The target was a MerR family transcriptional regulator from Spirochaetales.

Target sequence: MTYSIGEVEELTGIKAHVLRYWEEVVPGFSPQKDLGGRRTYTQREVEIIFRLKYLINEKKFTAEGAGQQILEESQALEENADLIRQIHEARSELADTYLKLKRLSQACGQSAHTDSSEPQQHSSDA

Starting nanobody, numbered sequentially like the target: QVQLVESGGGLVQAGGSLRLSCAVSGRTPDTRVVGWFRQAPGKEREFVATIIWKNGFTLYADSVKGRFTISRDTAKNMVFLQMNSLKIEDTALYYCAVGESPEYSGVYGARDYDYWGQGTQVTVSS

Predicted structure:
């Protein structure tokens, strides 16, 4: 869903000329334009505008400082997402390795399956 | 006078879900935001999520984005927080809050909110 500059003014209380200034000074904040040349803002971009408003008005950052703060926050989130992706890849590799070892163990152990009365911490289906 | 009653808290295992409700009585046309904050023992109250009442635009803390969903029922003057994929660090007393100030500077700070509920406890166990 996208928002016009007028809708963003209404949502955020930030005047259009301030929004245009922030586009110039905030890294990574460059709204797309539609076929009619009108600015369109994504939900993420409206969230950034609210964050800028808070940092500038309540925390007394400069516009450039607020933009740098938001950039640093975004980089930290991307690093965490990359770590999560690496964990998922490692889990997949471990699952594949486990299945290969299970097949090899079953091939090697087929002749010794019948088992004792002791409750076992290993599977008796081998 | 605006009064807030939270409900839906409880004990849940990690990975589980809860839905919090906030009944807002005495709401006026001046209501601008209704949101959720939380406070864990020994920590400061932190922003969780908010909804801009006029148009339903939602904002989330980075720590809950993708897992929590704020919604509203304007006919019943209710706000909800659907909490999925709960983590141990989500354990806190959750507060519903209403901001009516025409001069609020943002939505993330507790100072942007004029009325507060007594809170509902959410406890996430491993």

All structures and binding outcomes here were computed predictions, not measurements.

## Step 1: K54Y, N55K, S105G

Given K54Y, N55K and S105G, the binder was predicted to bind far better than the starting design. In CDR2, K54 had formed a salt bridge with target E10, whereas Y54 lay against target E7, E10 and L11. N55 had touched target L11, while K55 reached target Y3 and paired with E7. In CDR3, S105G traded a hydrogen bond to target E58 for a backbone one to K53, and binder Y108 lost target R51. Broader packing that retained a salt bridge may explain the gain, though no mutation was isolated. This design became the reference, the best so far.

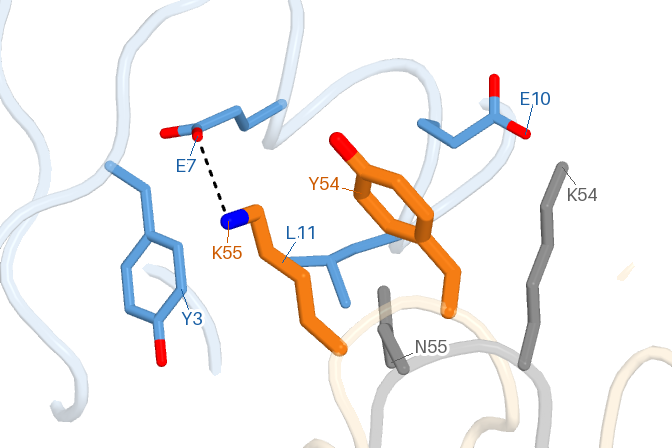
K54Y and N55K with target Y3, E7, E10 and L11, showing old side chains in gray, new ones in orange and target residues in blue. Each close-up shows one of several predicted models, with close polar atoms joined by dashes; only those that persist from model to model count as bonds in the text.

## Step 2: T58N

When T58N was modeled, the complex was destabilized relative to the reference. This CDR2 threonine had only grazed target Q43, and asparagine grazed Q43 and E47. Such faint contacts did not explain the loss. T58 stayed.

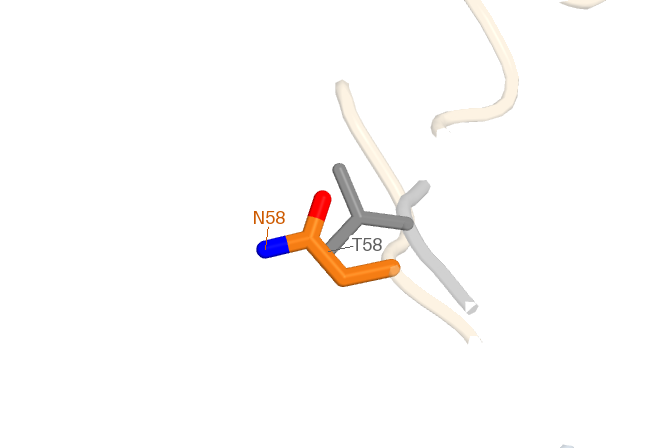
T58N, with no target residue close enough to draw.

## Step 3: Y54K, K55R

The Y54K, K55R variant performed worse than the reference in the predictions. K54 regained its salt bridge to target E10 but lacked tyrosine's contacts with E7 and L11. R55 paired with target E7 and E10 and touched L11, but lost Y3. Binder D62 also approached the like-charged target E73. Extra salt bridges apparently could not repay these costs, and neither mutation was kept.

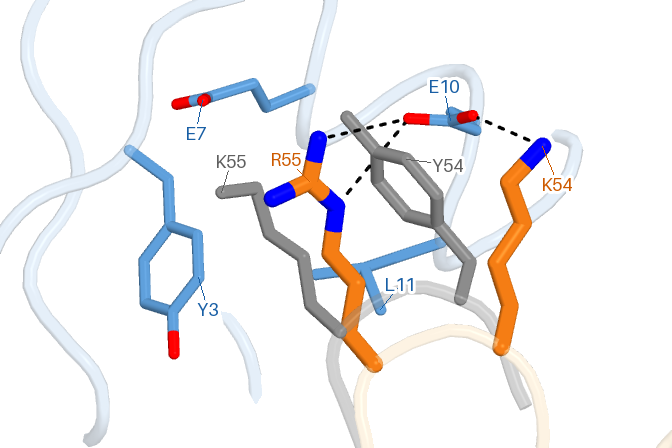
Y54K and K55R with target Y3, E7, E10 and L11.

## Step 4: R32K, F57L, R111N

Carrying R32K, F57L and R111N, the binder was expected to attach far less firmly, and it could not be reliably placed on the target. In the reference, R32 in CDR1 hydrogen-bonded to the target backbone at E10 and L11, and R111 in CDR3 rested against target E58. F57 in CDR2 nestled among target Y3, L11, Q43, V46, E47 and F50. Smaller leucine might have underfilled that site, but any of the mutations could have contributed. All were dropped.

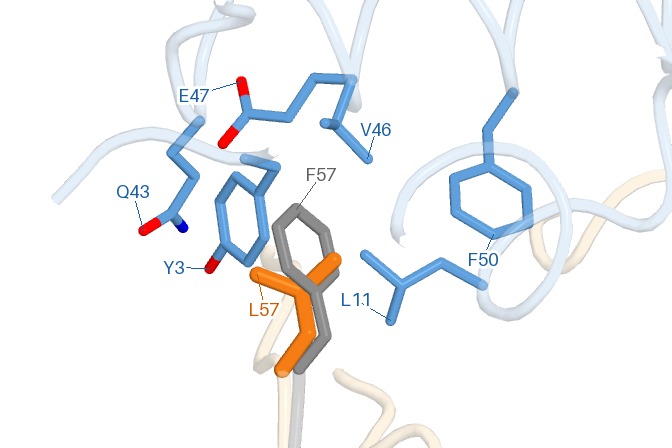
F57L with target Y3, L11, Q43, V46, E47 and F50.

## Step 5: F57Y

Given F57Y alone, the binder was predicted to bind far worse, with no dependable binding position. Tyrosine adds only a hydroxyl to phenylalanine. The snug, largely hydrophobic site around target L11, V46 and F50 probably lacked room or a hydrogen-bonding partner for it. F57 was retained.

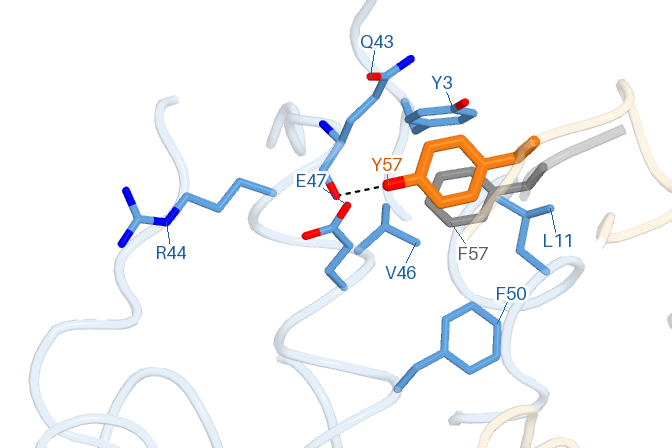
F57Y with target Y3, L11, Q43, R44, V46, E47 and F50.

## Step 6: F57L, Y108R

When F57L and Y108R were modeled together, the complex was greatly destabilized and its arrangement became uncertain. Y108 in CDR3 had rested on target F50 and Y54, so both mutations removed a ring that touched F50. Losing that aromatic packing was a plausible cause, though the effects could not be separated. The reference stood.

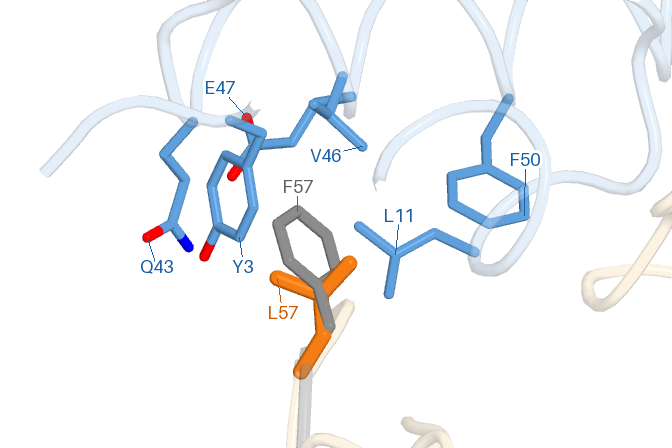
F57L, overlaid on the reference pose, with target Y3, L11, Q43, V46, E47 and F50.

## Step 7: Y54W, V107N, Y108L

The Y54W, V107N, Y108L variant performed far worse than the reference, yielding no trustworthy predicted complex. Tryptophan enlarged the ring that had lain against target E7, E10 and L11. In CDR3, polar asparagine replaced a valine touching target F50, and leucine replaced the ring beside target F50 and Y54. Crowding or poorer hydrophobic packing could have been responsible. None was kept.

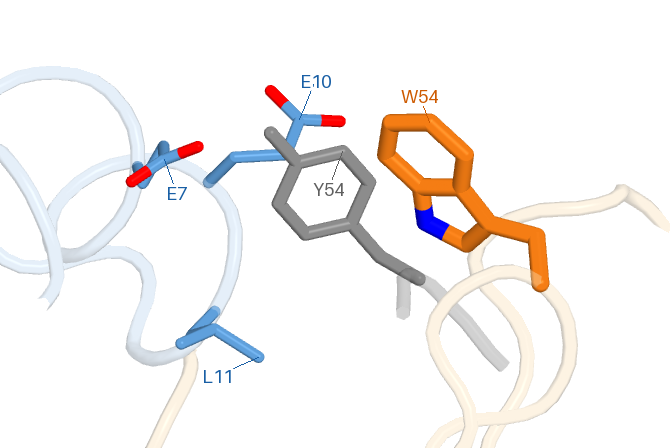
Y54W, overlaid on the reference pose, with target E7, E10 and L11.

## Step 8: R32Y

Carrying R32Y, the binder was expected to attach more firmly than the reference. Arginine had hydrogen-bonded to the target backbone at E10 and L11, and tyrosine kept only the L11 bond. Meanwhile, binder P102 in CDR3 gained contact with target G13 and a backbone hydrogen bond to K53. The ring may have helped that loop settle while still supplying a hydrogen bond. This variant became the reference.

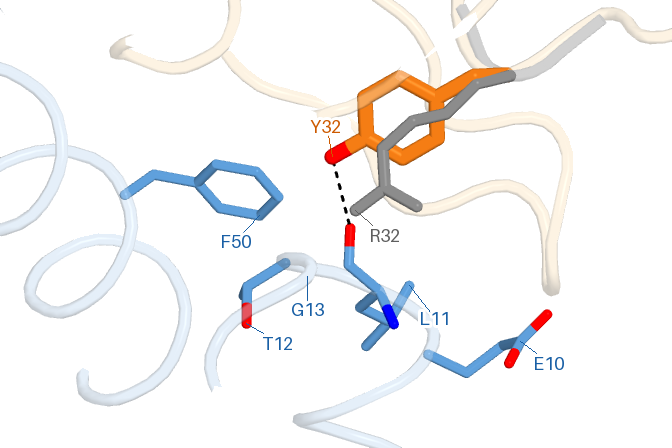
R32Y with target E10, L11, T12, G13 and F50.

## Step 9: F57E

Given F57E, the binder was predicted to bind far worse, and no convincing docked structure emerged. Glutamate removed the ring from among target L11, V46 and F50 and would have brought negative charge near E47. As with F57Y, the site seemed to disfavor polar groups. F57 stayed.

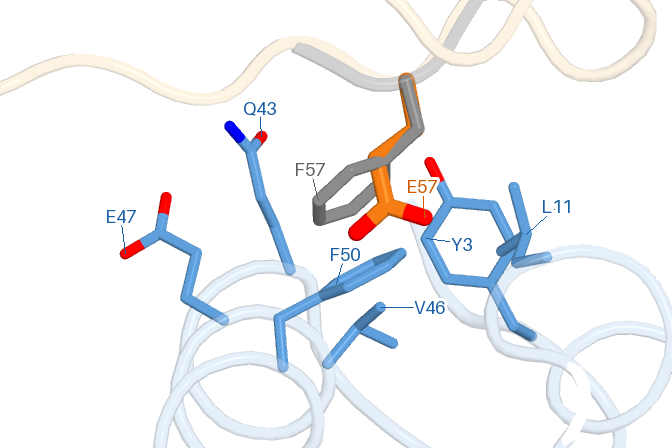
F57E, overlaid on the reference pose, with target Y3, L11, Q43, V46, E47 and F50.

## Step 10: Y32T, F57Y, Y108H

When Y32T, F57Y and Y108H were modeled, the complex was greatly destabilized, leaving the binder's position unresolved. Threonine was probably too short for Y32's hydrogen bond to target L11, and histidine offered target F50 and Y54 a smaller, more polar ring. However, F57Y had caused a large loss alone, so this step said little about its companions. All were discarded.

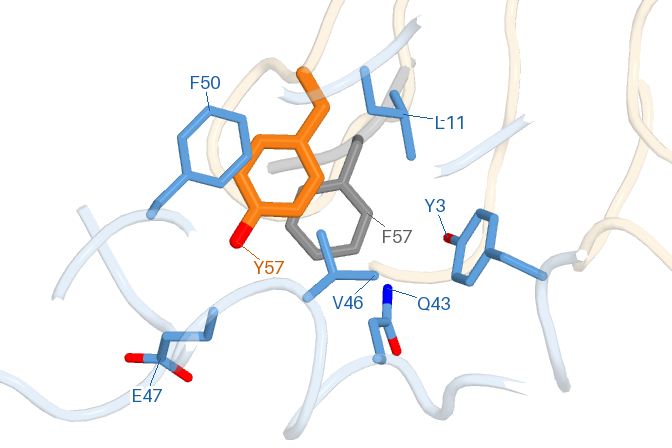
F57Y with target Y3, L11, Q43, V46, E47 and F50.

## Step 11: I52N, K55H, T58K

The I52N, K55H, T58K variant performed far worse than the reference in the predictions and had no reliable placement. Within CDR2, I52 had touched target L11 and F50, K55 had paired with target E7, and T58 had no consistent contact. Asparagine likely suited the hydrophobic pair poorly, and mostly uncharged histidine would struggle to maintain the salt bridge. The reference was unchanged.

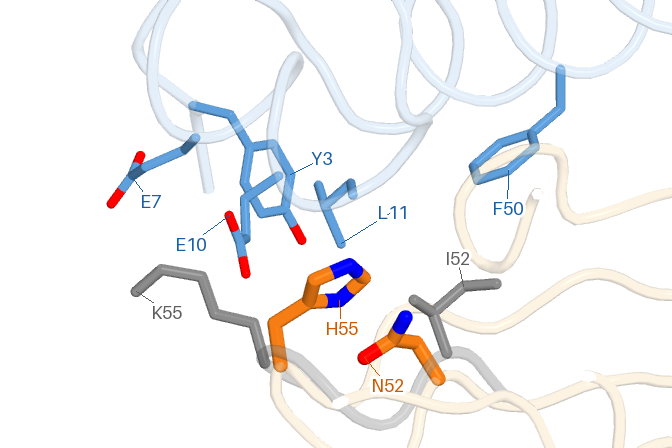
I52N and K55H, overlaid on the reference pose, with target Y3, E7, E10, L11 and F50.

## Step 12: T31I, D112N

Carrying T31I and D112N, the binder was expected to attach more firmly. Position 31 in CDR1 made no lasting target contact before or after. In CDR3, D112 had sat near the like-charged target E58, whereas neutral N112 hydrogen-bonded to it. Binder P102 lost its bond to target K53. Replacing repulsion with a hydrogen bond was the likeliest explanation, although D112N was never tested alone. Both mutations entered the reference.

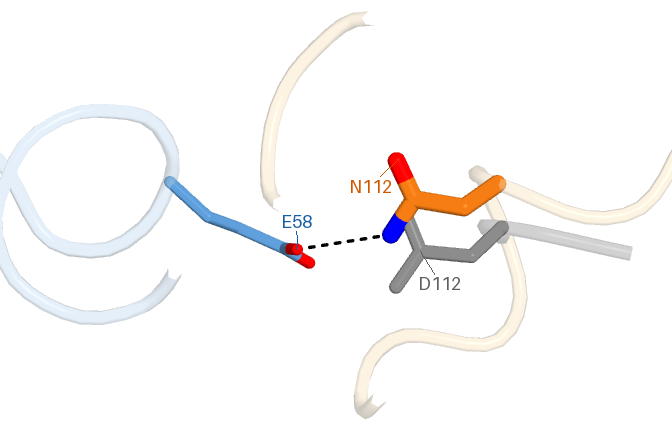
D112N with target E58.

## Step 13: Y54R

Given Y54R, the binder was predicted to bind worse. Arginine formed a salt bridge with target E10 but gave up the ring's packing against E7, E10 and L11. Binder Y32 lost its packing against target L11, and binder K55 shifted from target Y3 and E7 toward L11. Binder G105 regained a backbone bond to target K53. Tyrosine therefore seemed to support its neighbors as well as cover the helix, and it was retained.

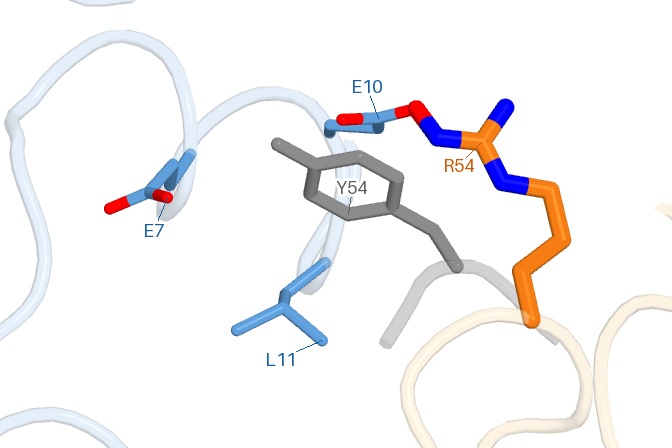
Y54R with target E7, E10 and L11.

## Step 14: Y54K, L59T, Y104E

When Y54K, L59T and Y104E were modeled, the complex was greatly destabilized. K54 only brushed target E10, and binder Y32 and K55 lost the same packing as with Y54R. T59 in CDR2 kept leucine's contact with target E47 but lost F50. E104 in CDR3 lacked Y104's backbone hydrogen bond to target N57. Binder T58 gained a backbone bond to target Q43, but binder K65 approached the like-charged target R44. Several losses probably added up, and the variant was set aside.

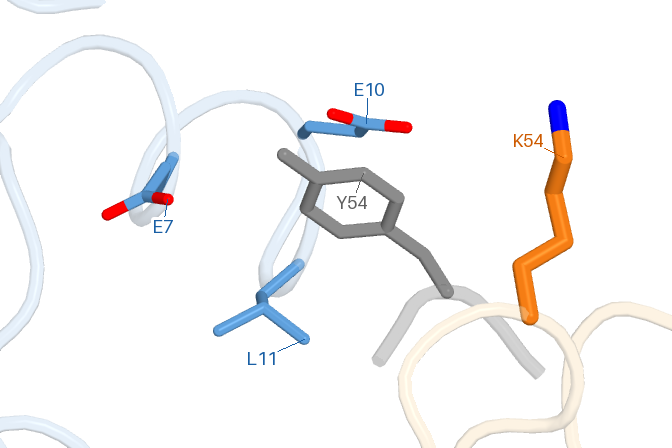
Y54K with target E7, E10 and L11.

## Step 15: K55M, Y104T, Y108D

The K55M, Y104T, Y108D variant performed far worse than the reference, with no credible predicted binding arrangement. Methionine could not preserve K55's salt bridge to target E7, and threonine replaced the tyrosine bonded to target N57. Aspartate put a short, charged side chain where Y108 had lain against target F50, R51 and Y54. Any of these could have mattered, and none was kept.

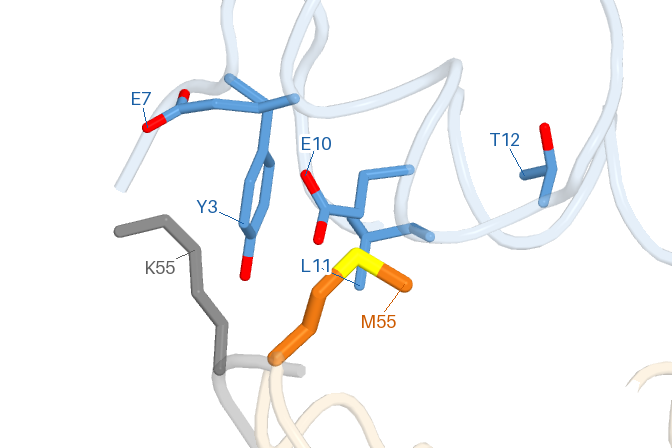
K55M, overlaid on the reference pose, with target Y3, E7, E10, L11 and T12.

## What the predictions favored

The best design came from step 12 and carried T31I, R32Y, K54Y, N55K, S105G and D112N. It had a confidently modeled interface and was predicted to bind far better than the starting nanobody.

Final sequence: QVQLVESGGGLVQAGGSLRLSCAVSGRTPDIYVVGWFRQAPGKEREFVATIIWYKGFTLYADSVKGRFTISRDTAKNMVFLQMNSLKIEDTALYYCAVGESPEYGGVYGARNYDYWGQGTQVTVSS

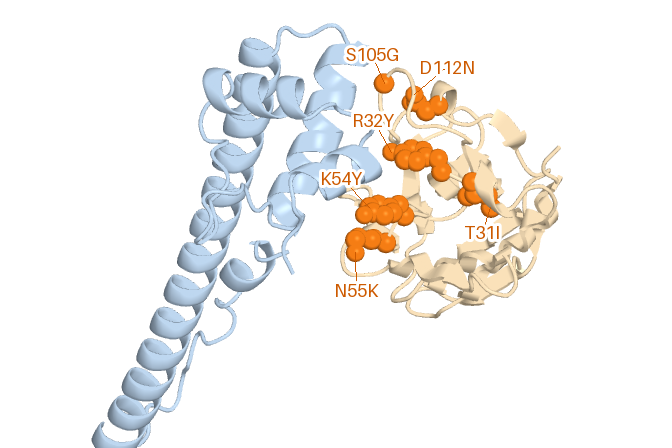
The final complex, with the target pale blue, the binder pale orange and side chains differing from the start as orange spheres.

The predictions favored a hydrophobic core around target L11 and F50. Binder F57 was the clearest requirement, since even tyrosine there caused a large loss. Binder I52, L59, V107 and Y108 also covered target F50, and nonpolar or aromatic side chains seemed to suit them, although they were only changed in combinations.

Around that core, the models preferred tyrosine at binder 54 against target E7, E10 and L11, and tyrosine at 32 bonding to the target's L11 backbone. The best design also paired binder K55 with target E7 and framework K65 with target E47, and offered neutral N112 to target E58.

The predictions argued against polar or charged groups in the core, a likely repulsive acid beside target E58, and trading the ring at binder 54 for a positive charge, however inviting the nearby glutamates looked.